The target is a winged helix-turn-helix domain-containing protein from unclassified Candidatus Omnitrophota.

Target sequence (residues unprefixed): MITEIGIVAGEIWQFLDGKKTVTTDELTKELKRPRELVMMSLGWLAREGHITLWISGSDYSAVLNRK

Starting antibody Fv (chains H: and L:, each numbered sequentially): VH: EVQLQQSGPELVKPGASVKMSCKASGYSISKYIHHWNKQSHGKSLEWIGYIFAKLGNIGYNHKFKGKATLTVDKSSSTAYMDVRTLTSEDSAVYYCGRSKVTAMDYWGQGTTLTVSS VL: DVLMTQTPLSLPVSLGDQASISCRSSQTFLSEDYDNNLEWYLQKPGQSPKLLIYKLSELASGVPDRFSGSGSGTDFTLKISRVEAEDLGVYYCFQSYGTDLTFGGGTKLEIK

Predicted starting complex, target first:
């Protein structure tokens, strides 16, 4: 799991780079990764301070933190 | 133009270590996942591991844990792989590749390592 | 480890033939969502591998539409509708699901 979380965290970062807000549904569809793995990787990115993650309607939204 | 330029061939003795380089140009090395792959003569490719310098993430194929060490020097735009305790089984061509969403869209030209007594 | 088995090992063809290359994973099913993460690479003689197909069926930039990828479960296929000389080389499948990322053993496409 740790290898997969690390790779998917990198993929999420790459997808968010140069974009505004993205939903978890968009990430799951674009990355073709299981939603559970995407959510674990988002949790890691948020805990490490790389993204801001929040509930938006019925889904989660993410954006890269500045710097 | 995106390019990965790898270091030249290495001829080393068993028990030594070697550090290979993969210099990135045309993009920011820290913003892409970089992979290393091994190809023994006449054999298939084996994935060694990845590094994503922006996040500090590193992962290894279990076969190469403790054998290979991946680093990135952002200031020189160069990825490195250190392979330790060399044996004849480590003789191979080693490739670096960059990926976006795991697809390795650019590969280095390869570094040939020969381990000979 | 997930083992990726390619068949045939060698595929002799005449130019203009159809070609079909198979890749099978050793696990019956990891996840239906992971079916889309299969990639195909071509390594021409004396060259580095080059990406042909990603996400199971998406052609990489500059890859002609005579190439196609398909599959599901544990069984994946690369097809070439009309083989050209530039297509000769060794084809590798690559999977990025599970703990370790793995290549298939390769299929050499060569002239009869």
């Amino acid at each position: 799991m740790i290898t997969e979380i690390g790779i998917v965290a990198g993929e999420i970062w790459q997808f968010l780079d140069g974009k505004k807000t993205v939903t978890t549904d968009e990430l799951t569809k674009e990355l073709k990764r299981p939603r559970e793995l995407v959510m674990m990787s988002l949790g890691w990115l948020a805990r490490e301070g790389h993204i801001t993650l929040w509930i938006s309607g019925s889904d989660y939204s993410a954006v890269l933190n500045r710097k | 133009e995106v390019q990965l330029q790898q270091s030249g061939p290495e001829l080393v003795k068993p028990g030594a270590s070697v550090k290979m380089s993969c210099k990135a140009s045309g993009y920011s090395i820290s913003k892409y996942i970089h992979h290393w792959n091994k190809q023994s003569h006449g054999k298939s490719l084996e994935w060694i591991g990845y590094i994503f310098a922006k996040l500090g993430n590193i992962g290894y194929n279990h076969k190469f844990k403790g054998k290979a060490t991946l680093t990135v020097d952002k200031s020189s735009s160069t990825a490195y792989m250190d392979v330790r305790t060399l044996t004849s089984e480590d003789s191979a061509v080693y490739y670096c590749g960059r990926s976006k969403v795991t697809a390795m869209d650019y590969w280095g030209q390869g570094t040939t390592l020969t381990v000979s007594s | 480890d997930v083992l990726m088995t390619q068949t045939p090992l060698s595929l002799p063809v005449s130019l203009g033939d159809q070609a079909s290359i198979s890749c099978r994973s050793s696990q019956t099913f990891l996840s239906e969502d992971y079916d889309n993460n299969l990639e195909w690479y071509l390594q021409k003689p004396g060259q580095s591998p080059k990406l042909l197909i990603y996400k199971l069926s998406e052609l990489a930039s500059g890859v002609p539409d005579r190439f196609s990828g398909s599959g599901s479960g544990t069984d994946f296929t690369l097809k070439i509708s009309r083989v050209e000389a530039e297509d000769l080389g060794v084809y590798y499948c690559f999977q990025s699901y599970g703990t370790d990322l793995t290549f298939g053993g390769g299929t050499k496409l060569e002239i009869k």

All structures and binding effects here are inferred by computation, not observed in experiments.

## Design 1

What does L:D33R do in CDR-L1? Computed binding stays about level, so the starting design remains the incumbent, the best so far. The aspartate rests against target P34, whereas arginine finds no lasting partner, suggesting that this contact contributes little.

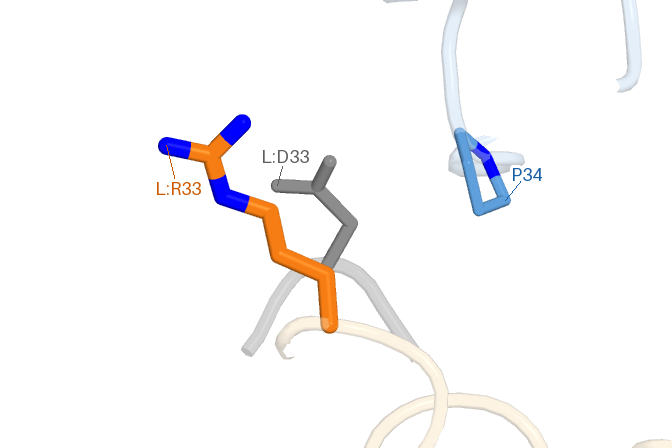
L:D33R beside P34, with the old side chain gray, the new one orange and the target blue. In every panel, a dashed line is a polar contact in that particular model; the text counts only contacts that most of the models share.

## Design 2

How does L:Y34L fare next door? Computed binding hardly moves, and the incumbent stays. Tyrosine lies against P34, and leucine against both P34 and R33, so an aromatic ring seems unnecessary here.

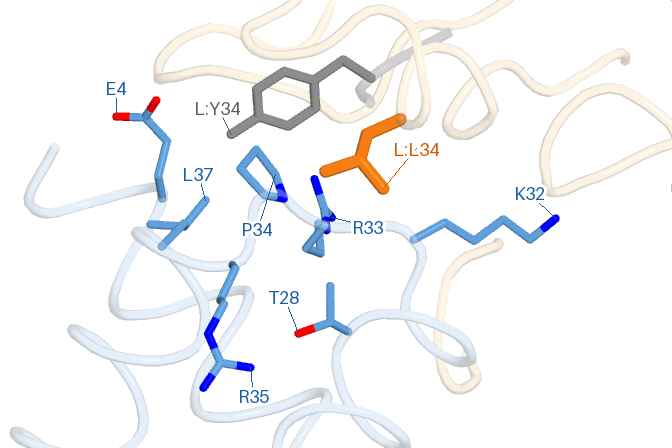
L:Y34L with target residues including R33 and P34.

## Design 3

What follows from H:F52N in CDR-H2? Computed binding goes down sharply, and the replacement is dropped. Phenylalanine covers G10 and W13 on a target helix, but with asparagine the antibody cannot be placed reliably. Glycine leaves the helix surface exposed, and a small polar group probably covers it poorly.

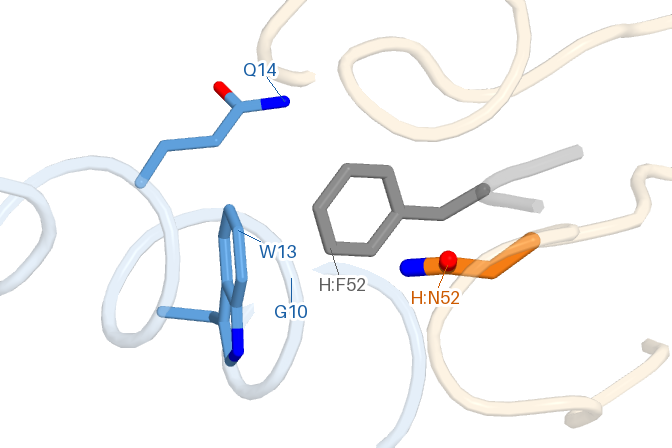
H:F52N near target G10, W13 and Q14.

## Design 4

What happens with L:D100P in CDR-L3? Computed binding goes up, making this the incumbent. Neither residue contacts the target steadily, but neighboring L:T99 now meets T3 and E4 and hydrogen-bonds to E4. Proline restricts the backbone and may hold the loop in a useful shape.

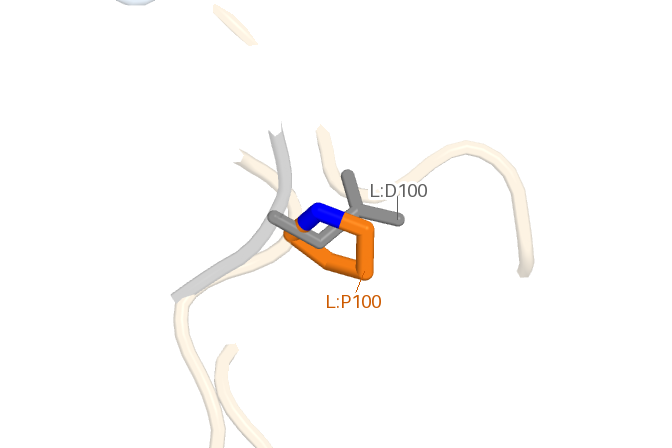
L:D100P, with no target residue close enough to draw.

## Design 5

How does H:F52W+H:G59D+L:Y97L compare? Computed binding goes down steeply, and none of the three is kept. In the incumbent, H:F52 lies against G10, W13 and Q14, while H:G59 only grazes T3 and L:Y97 grazes R33. The variant has no dependable modelled arrangement. Tryptophan may be too bulky, but its effect cannot be separated from the others.

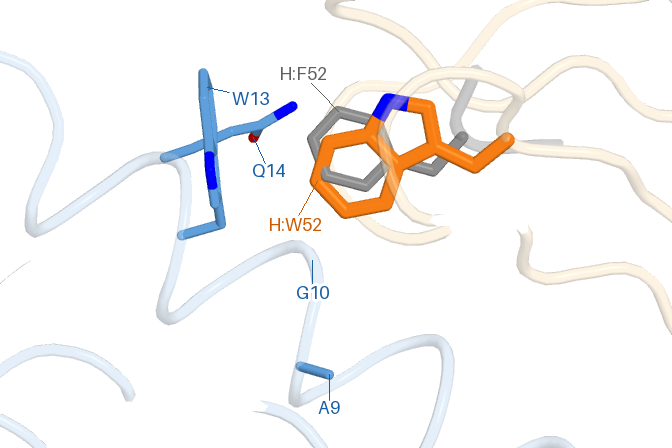
H:F52W near target A9, G10, W13 and Q14.

## Design 6

What does H:F52G do? Computed binding goes down a long way, so phenylalanine stays. Glycine removes the ring that covers G10, W13 and Q14, and no convincing complex emerges. As with asparagine, lost nonpolar packing is a likely cause.

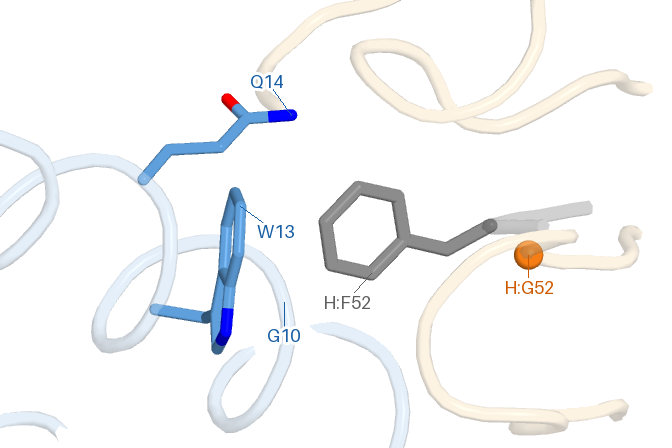
H:F52G near target G10, W13 and Q14.

## Design 7

What comes of H:L55Y, also in CDR-H2? Computed binding goes down heavily, and the incumbent stands. Leucine nestles among A9, W13, W44, L45 and H50, a largely hydrophobic pocket. With tyrosine the antibody's position is uncertain, perhaps because the longer, rigid ring and its hydroxyl do not fit.

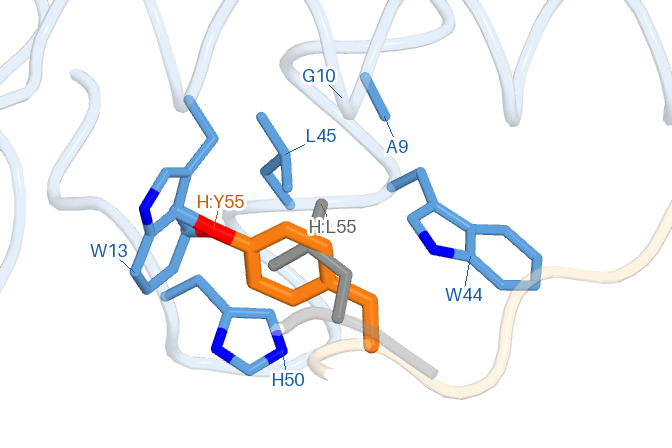
H:L55Y among target residues including A9, W13, W44, L45 and H50.

## Design 8

How does H:S99K fare in CDR-H3? Computed binding goes up, and the replacement joins L:D100P in the incumbent. Lysine keeps serine's backbone hydrogen bond to Q14 and reaches E11 to form a salt bridge, which plausibly outweighs the nearby positive charge of R33. Packing also shifts: H:I33 moves from Q14 to E11, and H:T102 takes over from H:V101 against target L31.

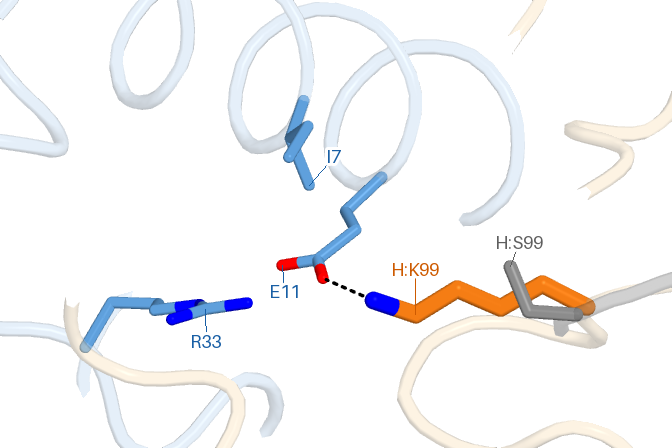
H:S99K with target I7, E11 and R33.

## Design 9

What does L:S31D change in CDR-L1? Computed binding is essentially unchanged, and serine is retained. Neither side chain has a lasting target contact, so the added charge has no evident partner.

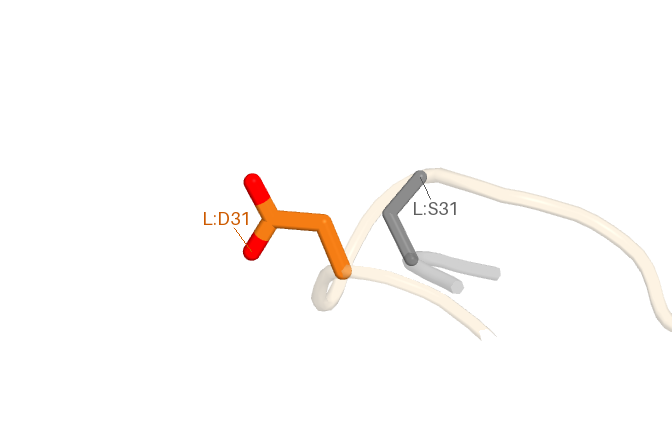
L:S31D, with no target residue within drawing distance.

## Design 10

What happens with H:I33V in CDR-H1? Computed binding goes down, so isoleucine stays. It presses against G10 and E11 and makes a backbone hydrogen bond to Q14, while valine only brushes G10 and Q14. One carbon shorter, valine apparently underfills the space.

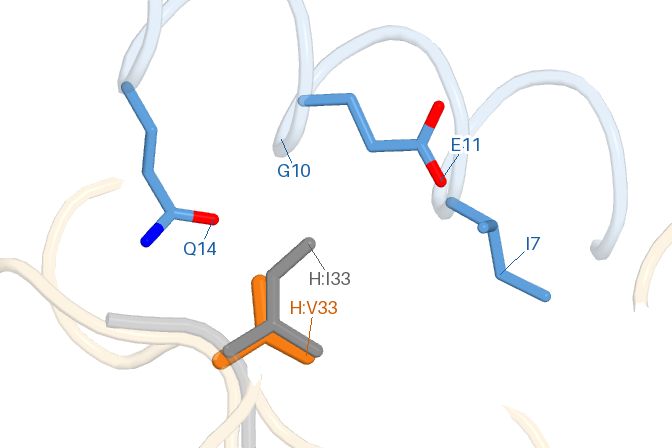
H:I33V beside target I7, G10, E11 and Q14.

## Design 11

What about H:I33Y at the same position? Computed binding goes down sharply, and the replacement is discarded. Tyrosine touches I7, G10, E11 and Q14 and hydrogen-bonds to the target backbone, while H:K31 and H:V101 gain backbone hydrogen bonds to Q14. However, H:K99 loses its E11 salt bridge and its bond to Q14, and H:Y50 leaves G6. The large ring seems to gain contacts by displacing more valuable ones.

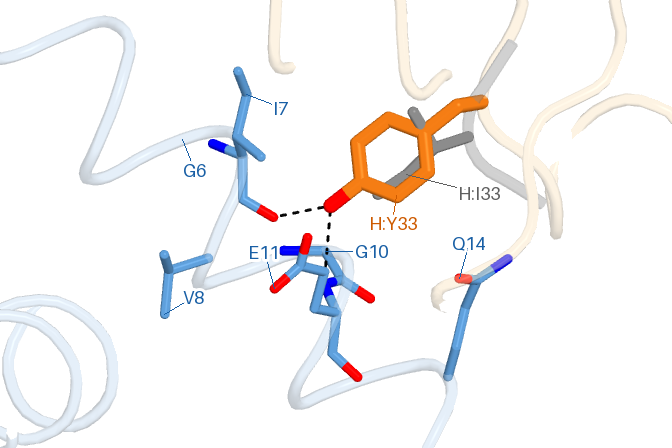
H:I33Y with target residues including I7, G10, E11 and Q14.

## Design 12

How does H:F52L compare? Computed binding goes down by a wide margin, leaving the incumbent in place. Leucine retains G10 but loses W13 and Q14. Although H:I33 picks up packing against Q14, H:L55 loses A9, W44 and L45. Hydrophobicity alone appears insufficient, and the flat phenyl ring may also help seat H:L55.

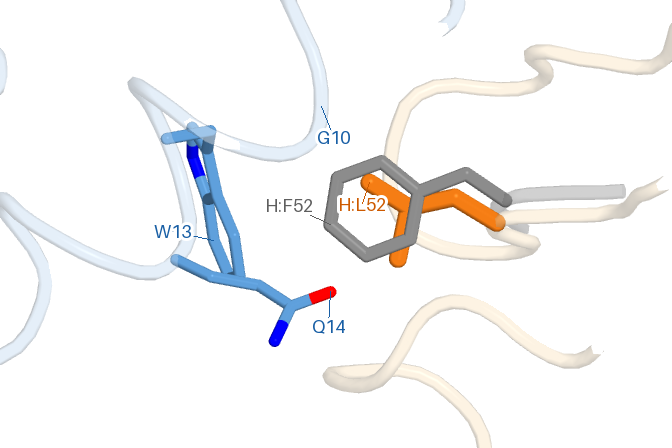
H:F52L near target G10, W13 and Q14.

## Design 13

What does L:D35N+L:N37L+L:Y97W do across CDR-L1 and CDR-L3? Computed binding goes up, and all three enter the incumbent. L:N37 touches K32, whereas L:L37 meets both K32 and R33, whose long carbon stems can suit leucine. L:Y97 rests on P34, but L:W97 only skims R33. Neither L:D35 nor L:N35 holds a target contact, and L:L101 loses I7. The leucine's packing may help, but no single replacement can be credited.

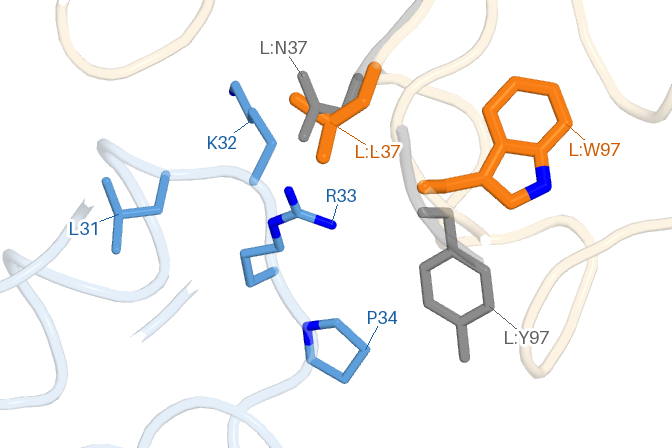
L:N37L+L:Y97W near target L31, K32, R33 and P34.

## Design 14

What follows from L:L37F? Computed binding goes down steeply, so leucine is kept. Phenylalanine still meets K32 and R33, but L:Y34 loses P34, and L:K55 loses both its E30 salt bridge and its packing against K32. The extra bulk probably pushes these neighbors out of position.

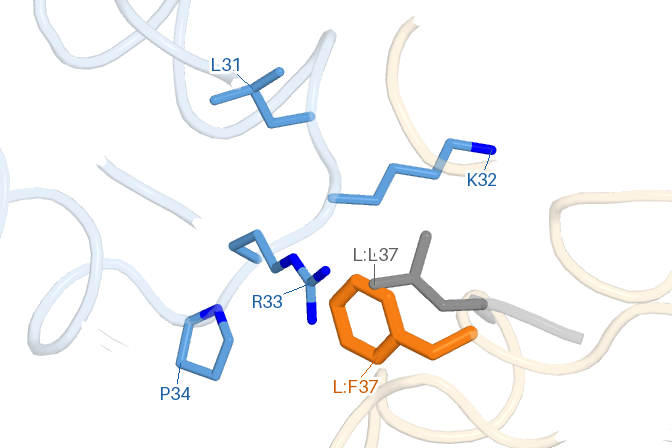
L:L37F near target L31, K32, R33 and P34.

## Design 15

How does H:K54I fare in CDR-H2? Computed binding holds about steady, and lysine stays. Both residues lean on W13, which suggests that a hydrocarbon surface suffices and the charge matters little.

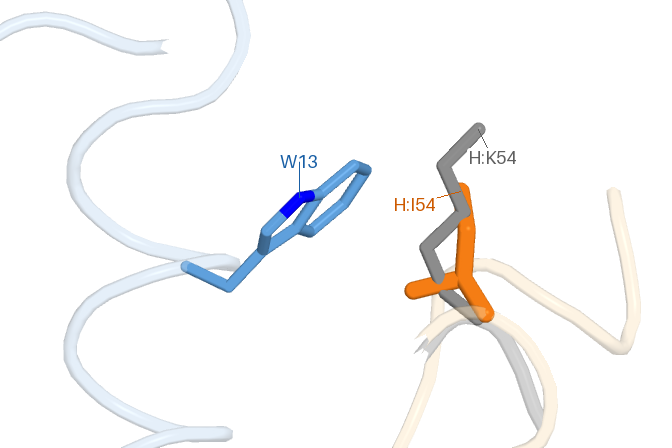
H:K54I beside target W13.

## Design 16

What comes of H:N57T+H:K100Y+L:S31D? There is little change in computed binding, and the set is not adopted. H:T57 keeps the W44 contact but lacks asparagine's hydrogen bond to the G6 backbone. H:Y100 only grazes Q14, like the lysine before it, and L:D31, like serine, has no steady partner. H:F52 also loses Q14. These losses may be minor or offset within the combination.

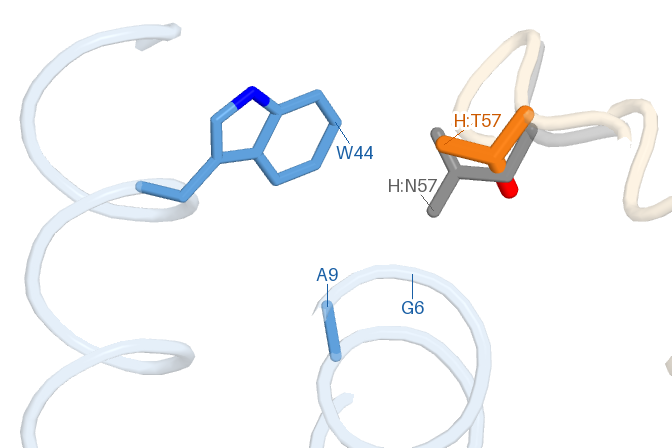
H:N57T with target G6, A9 and W44.

## Design 17

What does L:S31D do alone on the present incumbent? Computed binding is again about the same, and serine remains. Neither residue engages the target steadily, even with the light-chain replacements of design 13 in place.

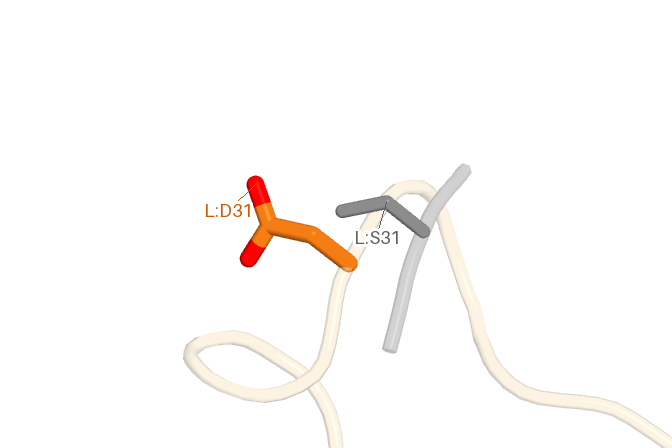
L:S31D, with no target residue near enough to show.

## Design 18

What happens with L:S96W in CDR-L3? Computed binding goes down greatly, and the replacement is dropped. Serine's backbone hydrogen bond to R33 gives way to tryptophan packing against that residue, and L:K55 loses its hydrogen bond to the E30 backbone. The large ring likely disrupts a close polar fit.

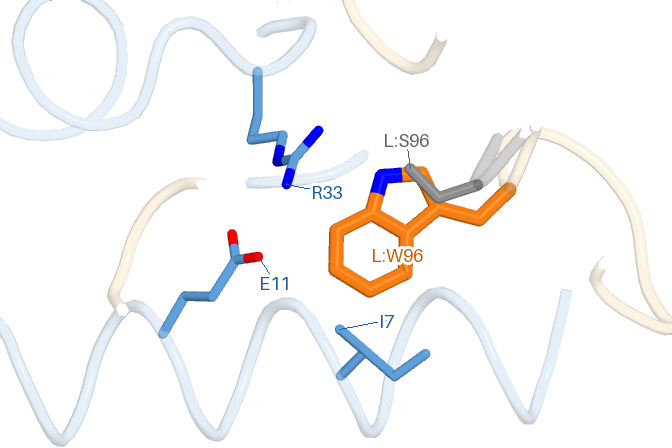
L:S96W near target I7, E11 and R33, with the old binder laid onto the new pose.

## What the predictions favor

The best design overall is design 13, which carries H:S99K+L:D35N+L:N37L+L:Y97W+L:D100P. Its computed binding is far above that of the start, and its interface is predicted with confidence.

Final sequence: VH: EVQLQQSGPELVKPGASVKMSCKASGYSISKYIHHWNKQSHGKSLEWIGYIFAKLGNIGYNHKFKGKATLTVDKSSSTAYMDVRTLTSEDSAVYYCGRKKVTAMDYWGQGTTLTVSS VL: DVLMTQTPLSLPVSLGDQASISCRSSQTFLSEDYNNLLEWYLQKPGQSPKLLIYKLSELASGVPDRFSGSGSGTDFTLKISRVEAEDLGVYYCFQSWGTPLTFGGGTKLEIK

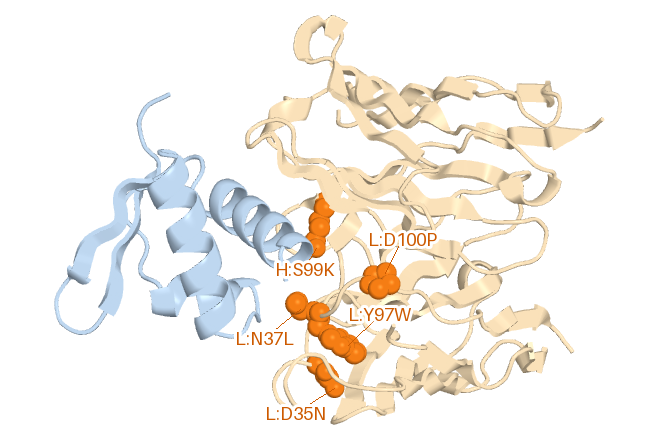
The final complex, with the target pale blue, the binder pale orange and side chains that differ from the start as orange spheres.

On the heavy chain, the predictions favor closely sized nonpolar residues: H:F52 over G10 and W13, H:I33 against G10 and E11, and H:L55 in the pocket lined by W13, W44 and L45. H:Y50 extends this surface to T3, G6 and I7. Lysine at H:99 is favored over serine, probably for its pairing with E11, while H:K31 pairs with D17.

On the light chain, they favor proline at L:100, with L:T99 bonding to E4, and a small residue at L:96 beside R33. Leucine at L:37, gained as part of a combination, lies along K32 and R33 while leaving L:K55 paired with E30. Positions L:31, L:33, L:34 and H:54 tolerate the replacements tried without predicted gain.

The predictions argue against shrinking H:F52 or H:I33, and against bulky aromatics at H:33, H:55, L:37 or L:96. Added contact appears to be a poor trade when it costs neighboring salt bridges and hydrogen bonds.